The target is a bacterial ester cyclase: MKDANKPGTSARNKANYLKAKEAFNNKEVDKCILYYAPNHEVKSRQSEKGREGIRKFLEGMHQTWPDIQITVEQAVAEDNWVMGRSIATATHSQTVLGVPPTHKKITASFWDLHLFDENGLITETWNLMDNLAIMQQIGLLK

The starting design is a 65-residue minibinder: MTIAQYLGFFYALAARSLKGLERAYRGADGEFKPVVRLAVEESRRSYERNRASYYEALEEERRRQ

Predicted complex (target, then binder):
């Protein structure tokens, strides 16, 4: 029987997950990628592996959404898994999906799921952004 | 890219993300299990919405050709 309040691996993993989000929000990509293992993979899409792959993804997010902020509404951890439920907020200030800037505020929910190694680093990631909501908010889709 | 191409990409992303959540759910216990269940349910709804939007966009493209 697991003791949900026992200090250990899952509590450390959840703390690391939250610290990575904080670093992302502060545009500290160099700090954020250190929470990821050298051989990290995004399993929900094709992408470059490793810390450089995650760096390019995070930098791309900041380039596309310069004022993006992630609010983690819930994070849960068990064994080597952490899952987060979050809200992303940003301004449509760049061309996105071929749509010129509308300067509207956007809000989109997303999930991310991470598997951690024994050192508290993320090795595998799945994520899902509410892309239909974004397309609707910028006028690409009704 | 066309609207259908974007929606096809997002449909595939939703399917892969759902697989990851289902893997985590099969091993889930305690407090993790009900939260992951909610995520699976939301992800499945997102998958279904993406699929419907994708098929609609494909039909619209066919009518234009």
């Amino acid at each position: 029987m697991k003791d949900a309040n026992k200090p250990g691996t899952s509590a450390r993993n959840k703390a690391n997950y939250l610290k990575a989000k904080e670093a992302f929000n502060n545009k500290e990509v160099d700090k954020c990628i250190l929470y990821y293992a050298p051989n990290h993979e995004v399993k929900s899409r094709q992408s470059e592996k490793g810390r450089e792959g995650i760096r390019k993804f995070l930098e791309g997010m900041h380039q596309t959404w310069p004022d993006i902020q992630i609010t983690v509404e819930q994070a849960v951890a068990e064994d080597n898994w952490v899952m987060g439920r979050s809200i992303a907020t940003a301004t449509h200030s760049q061309t996105v999906l071929g749509v010129p800037p509308t300067h509207k505020k956007i809000t989109a929910s997303f999930w991310d799921l991470h598997l951690f190694d024994e050192n508290g680093l993320i090795t595998e990631t799945w994520n899902l952004m509410d892309n239909l909501a974004i397309m609707q908010q910028i006028g690409l889709l009704k | 890219m066309t609207i259908a191409q974007y929606l096809g990409f997002f449909y595939a992303l939703a399917a892969r993300s759902l697989k990851g959540l289902e893997r985590a759910y099969r091993g889930a216990d305690g407090e993790f299990k009900p939260v992951v269940r909610l995520a699976v349910e939301e992800s499945r709804r997102s998958y279904e919405r993406n699929r419907a939007s994708y098929y609609e966009a494909l039909e619209e493209e066919r009518r234009r050709q």

The binder lays two helices across target strands that carry the hydrophobic residues W81, M83, W111, L113 and W126, along with acidic E78 and E124. The site also takes in a target helix bearing N131, L132 and M135, and loops around S44, L97 and L140.

All structures and outcomes here are a model's predictions, plausible but untested by experiment. Each design is built on the best so far, called the template, and compared with it. Changes are always in the binder, and target residues are marked as such.

Problem: What does I3R+G27R, which puts two arginines into helix 1, do to the starting design?

Solution: It is predicted to boost binding and becomes the template. I3 rests on target L140, and R3 also reaches target L141. G27 only grazes target E78, whereas R27 forms a salt bridge with target E124. Both gains could help, offsetting the loss of binder S17's hydrogen bond to target N127, but neither change is tested alone.

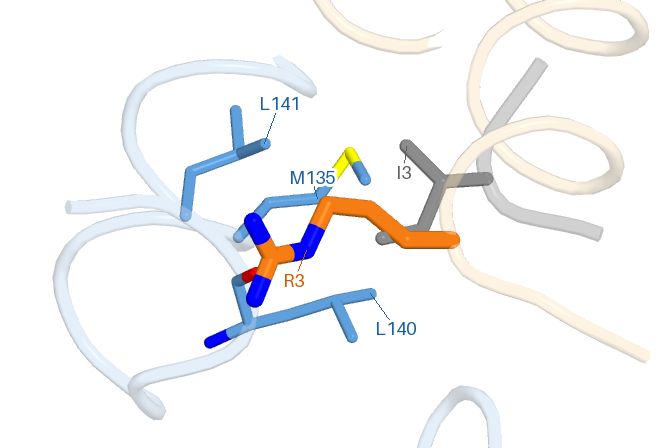
I3R is shown beside target M135, L140 and L141, with the old side chain gray, the new one orange and the target's residues blue. These views use one predicted model apiece and draw its polar contacts as dashes; some don't hold up in repeat predictions, and the text doesn't count them.

Problem: How does V36M, in helix 2, fare?

Solution: This design is expected to be a much weaker binder. V36 sits against target L113, while M36 merely brushes target M83 and L113. Both side chains are hydrophobic, so the short, branched shape of valine probably fits better.

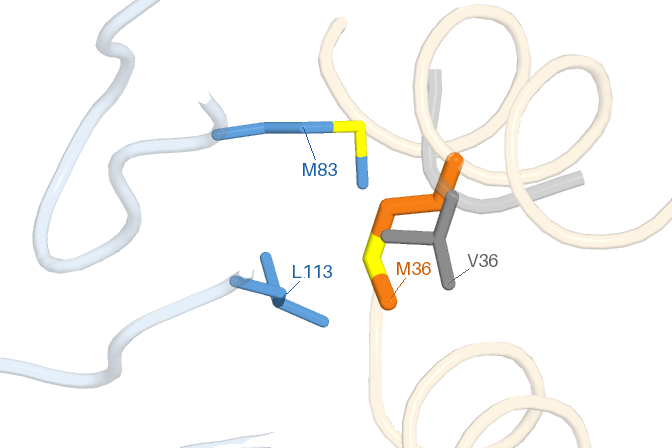
V36M is shown with target M83 and L113.

Problem: What follows from L21F+R23D+R27D in helix 1?

Solution: Predicted binding falls sharply, and the binder cannot be placed reliably. In the template, L21 contacts target W111, R23 skims target K43, and R27 pairs with target E124. Aspartate at 27 could turn that attraction into repulsion, and phenylalanine may crowd position 21, though their shares are unknown.

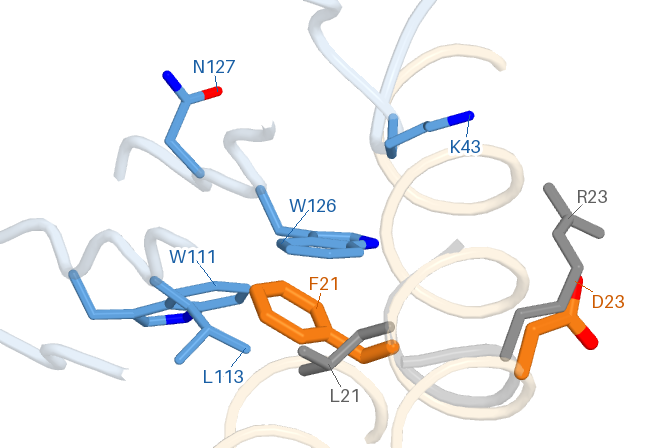
L21F and R23D are laid onto the template's pose near target K43, W111 and W126.

Problem: What is the effect of L7V+F10L, which shrinks two hydrophobic side chains in helix 1?

Solution: The pair is predicted to diminish binding greatly. V7 keeps target L141 but loses target M135, while L10 keeps target N131 and M135 but loses target L97. Binder R3 and Y6 also give up contacts. The smaller residues seem to leave this hydrophobic patch poorly covered.

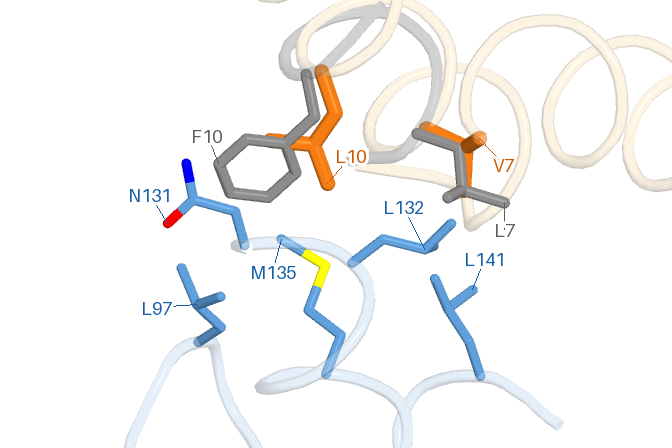
L7V and F10L appear among target L97, N131, M135 and L141.

Problem: How does R3Y+F32Y, a new tyrosine in each helix, compare with the template?

Solution: A far weaker binder is expected, in a different pose. Position 3 leaves target L140 and L141 for target W81, L113, L115 and W126. Position 32 moves the opposite way, from the strands around target W81 to target V99 and L140. With the whole binder repositioned, these contacts cannot show which tyrosine is responsible.

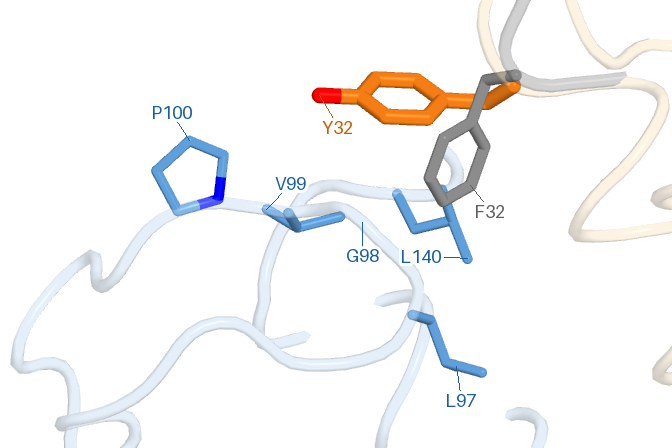
F32Y is shown near target L97, V99 and L140, with the old binder laid onto the new pose.

Problem: What happens with L13F, midway along helix 1?

Solution: It is predicted to diminish binding severely. L13 lies against target R45, but the phenylalanine design has no dependable placement. A rigid aromatic ring may be too bulky beside this target loop.

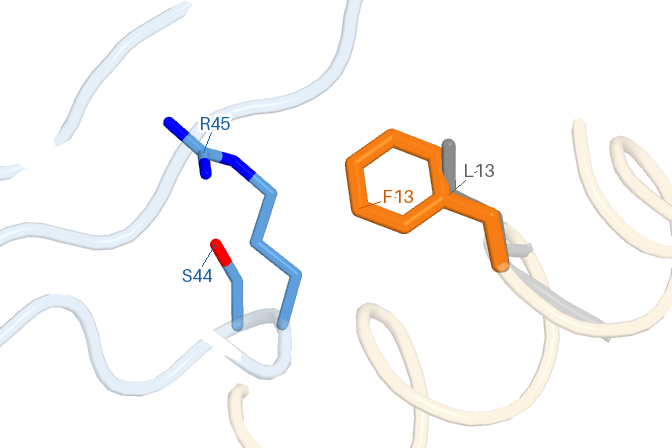
L13F is overlaid on the template's pose beside target S44 and R45.

Problem: What does A24R do, further along the same helix?

Solution: The result is expected to be a much weaker binder, with no settled pose. The methyl group of A24 meets target W126. Arginine would bring a long, charged side chain into hydrophobic surroundings, which probably cannot compensate it for the water it sheds.

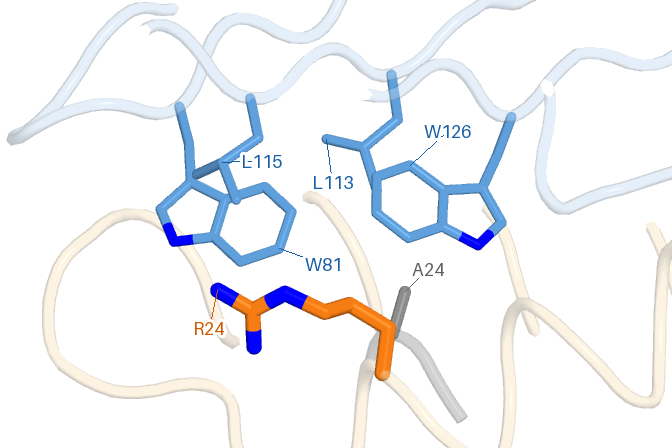
A24R is laid onto the template's pose among target W81, L113, L115 and W126.

Problem: How does R27P+N50H, with a change in each helix, turn out?

Solution: Modelled binding drops steeply, and the binder's position becomes uncertain. Proline removes R27's salt bridge to target E124 and may distort the end of helix 1, since it lacks a backbone amide hydrogen. N50 contacts target L132 in the template, but the effect of histidine there cannot be separated out.

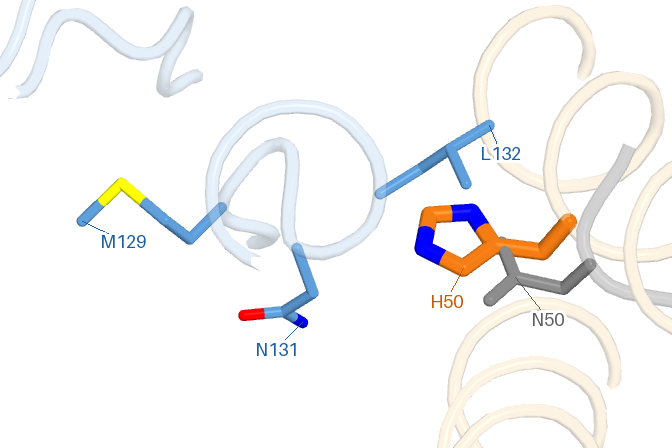
N50H is shown with target M129, N131 and L132.

Problem: What comes of G20F+F32L, which adds a ring to helix 1 and removes one from helix 2?

Solution: These changes are predicted to diminish binding greatly, leaving no trustworthy pose. G20 makes a backbone hydrogen bond to target W126, a close approach that a large ring could obstruct. F32 covers target V76, E78, W81, V82 and L113, and whether leucine alone would serve there remains open.

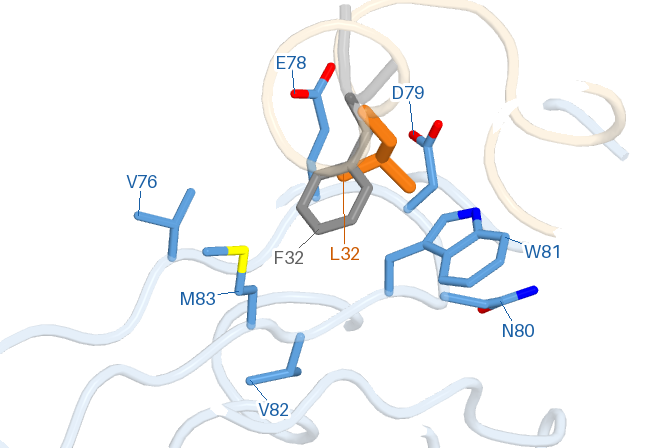
F32L is overlaid on the template's pose near target V76, E78, W81 and V82.

Problem: Does A24F+R49F, a new phenylalanine in each helix, alter predicted binding?

Solution: It is expected to give a weaker binder. Position 24 trades target W126 for target W81 and L113, and F49 settles on target L132, which R49 hardly reaches. However, binder G20 loses its hydrogen bond to target W126, S17 its backbone pairing with target S44, and R27 its salt bridge. New hydrogen bonds elsewhere apparently do not compensate. The ring at 24 may be shifting helix 1.

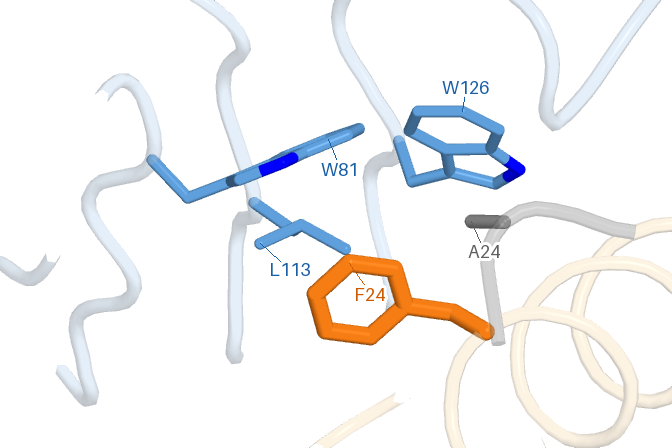
A24F appears with target W81, L113 and W126.

Problem: What is the outcome of R16P+L21A+R49P, spread over both helices?

Solution: Binding is predicted to be far weaker, and no reliable complex emerges. R16 and R49 make only glancing contact with target S44 and L132, respectively, so the prolines more likely act by disrupting the helices. L21A also trims a side chain that rests on target W111.

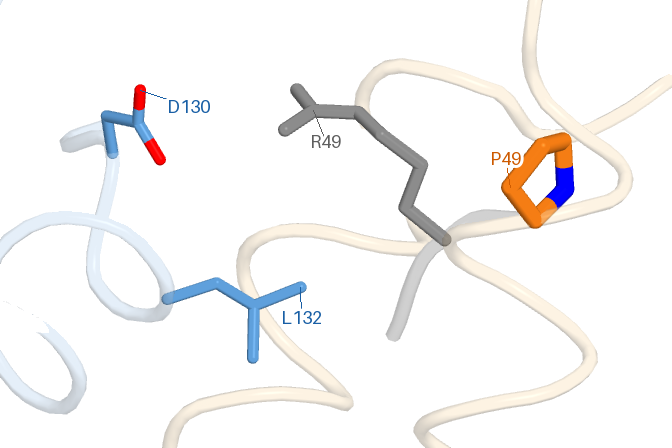
R49P is laid onto the template's pose beside target D130 and L132.

Problem: How does R16M, in helix 1, fare on its own?

Solution: Predicted binding is essentially unchanged, and the template keeps R16. Arginine grazes target S44, and methionine similarly skims target S44 and Q46. The charge at this peripheral position appears to matter little.

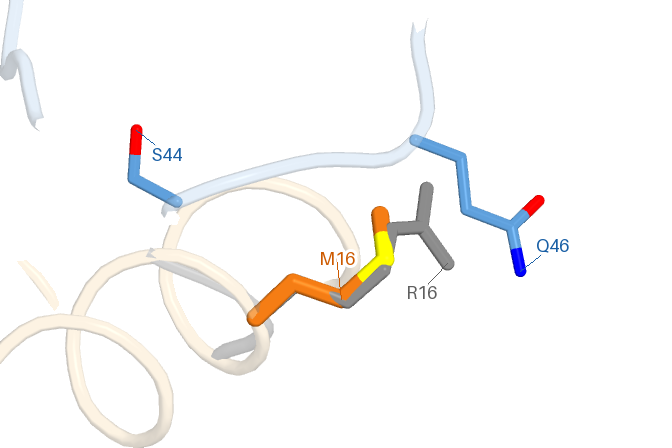
R16M is shown beside target S44 and Q46.

Problem: What does Y6I+L13Q+F32I, involving both helices, do?

Solution: It is predicted to boost binding greatly, and this design becomes the template. I6 retains Y6's packing against target L97 and L140, though not its hydrogen bonds to the target backbone. Q13 exchanges leucine's contact with target R45 for a hydrogen bond to target N131, a natural pairing of amides. I32 covers less than F32 but stays on target V76 and W81, and the backbones of binder E31 and I32 now hydrogen-bond to target E78. Compact side chains may let the binder seat better, although no single change can take the credit.

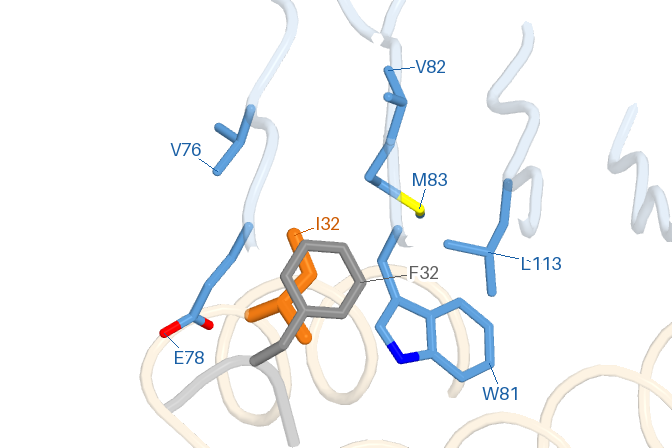
F32I is shown among target V76, E78, W81 and L113.

Problem: What follows from A39I in helix 2?

Solution: The design is expected to be a stronger binder and is the new template. A39 contacts target M83 and W111, and I39 keeps both while extending to target D112. Binder V35 also gains target V76. Isoleucine probably fills spare hydrophobic space, outweighing the loss of the backbone hydrogen bonds to target E78.

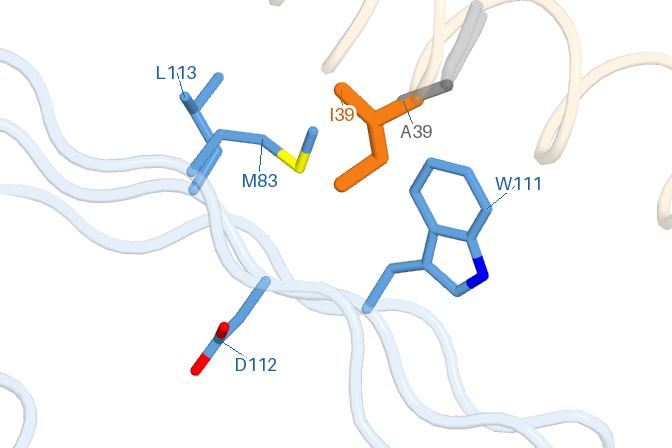
A39I appears with target M83, W111, D112 and L113.

Problem: How does S17R+I39M, which lengthens a side chain in each helix, compare?

Solution: Computed binding stays about level, so neither change is kept. R17 lies against target S44 and L128 but gives up serine's hydrogen bonds to target S44. M39 adds target L113, N127 and L128 to isoleucine's contacts. Gains and losses may cancel, or each may be small.

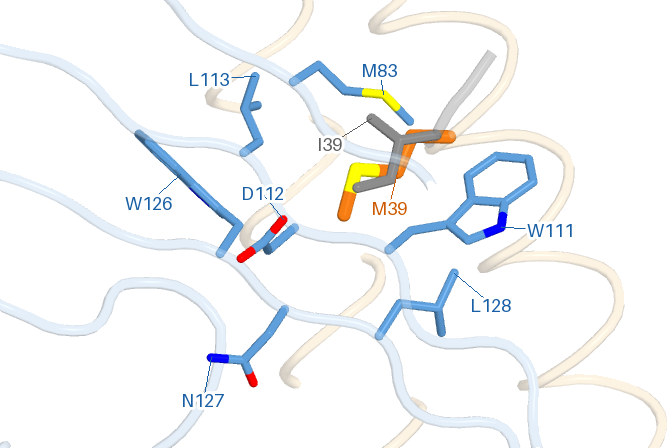
I39M is shown with target M83, W111, L113, N127 and L128.

Problem: What does I39M do alone?

Solution: It too leaves predicted binding about the same, and I39 stays. Methionine holds target M83, W111 and D112 and adds target L113. Isoleucine may already fill the useful space, so further reach brings no clear benefit.

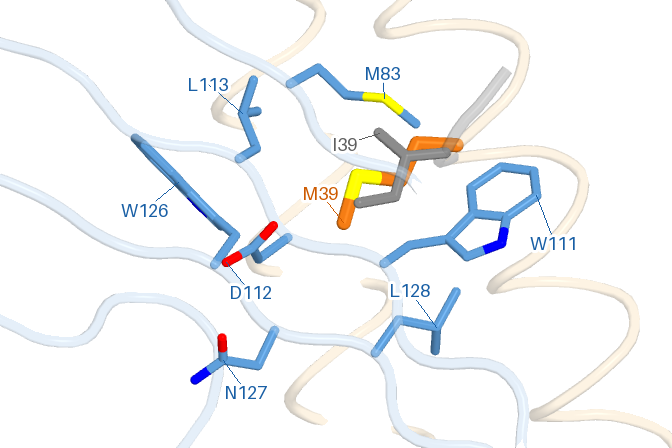
I39M alone is shown with target M83, W111, D112 and L113.

Problem: What is the effect of S43D, one turn further along helix 2?

Solution: It is predicted to diminish binding sharply, and the pose changes. S43 sits against target L128, whereas D43 only brushes target N131. A carboxylate is probably costly to bury against leucine, where a small, neutral serine fits.

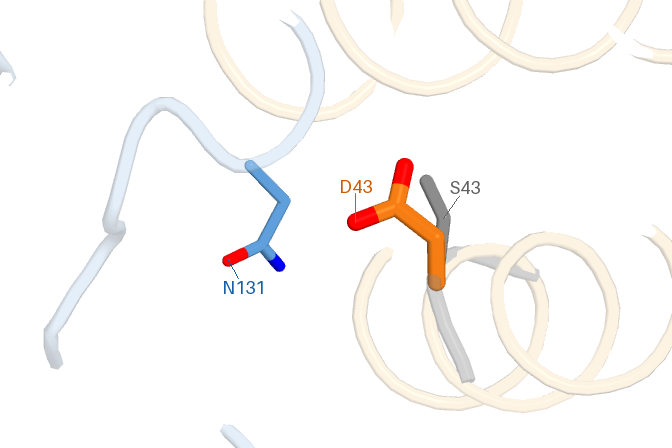
S43D is shown near target N131, with the old binder laid onto the new pose.

Problem: How does R16N+L21G+A24L, all in helix 1, turn out?

Solution: A much weaker binder is expected, with no convincing placement. In the template, R16 is peripheral, L21 rests on target W126, and A24 fits against target W81 and W126. Glycine removes packing and may loosen the helix, while leucine may crowd position 24, but the causes cannot be told apart.

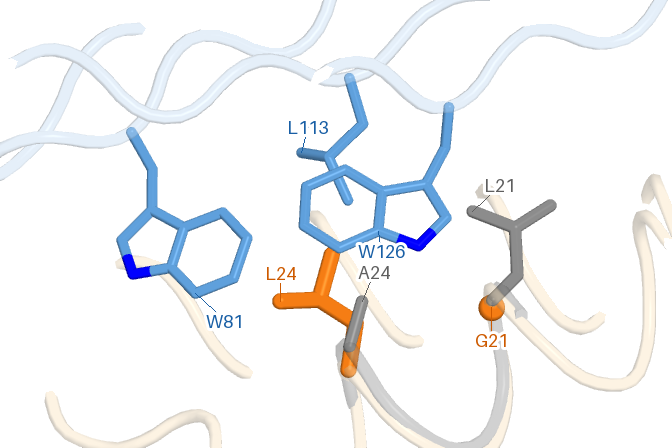
A24L and L21G are overlaid on the template's pose near target W81, L113 and W126.

The best design of the series carries I3R+Y6I+L13Q+G27R+F32I+A39I and is expected to be a far stronger binder than the start, with a confidently modelled interface.

Its sequence is: MTRAQILGFFYAQAARSLKGLERAYRRADGEIKPVVRLIVEESRRSYERNRASYYEALEEERRRQ

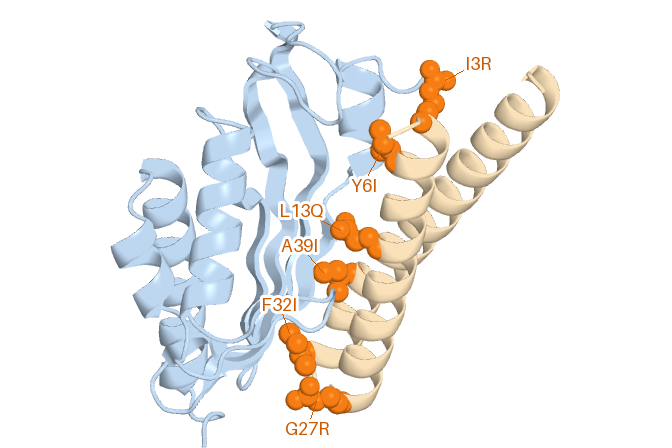
The whole final complex shows the target in pale blue and the binder in pale orange, with side chains that differ from the start as orange spheres.

For this target, the predictions favor closely fitted hydrophobic side chains on both helices. On helix 1, I6, L7 and F10 cover target L97, M135, L140 and L141, with R3 alongside. S17 hydrogen-bonds to target S44, small G20 and A24 join L21 around target W126, and positive R27 complements target E124. Polar Q13 belongs to a favored combination, although its hydrogen bond is not evident in the final complex.

On helix 2, the predictions favor branched I32, V35 and V36 over target V76, W81, M83 and L113, isoleucine or methionine at 39 against target M83 and W111, and small, neutral S43 beside target L128. They argue against phenylalanine at 13, arginine at 24, methionine at 36 and aspartate at 43. Less certainly, because those changes come in groups, they also discourage prolines in the helices, bulk at 20 or 24, an acid at 27, and smaller side chains at 7, 10 or 21.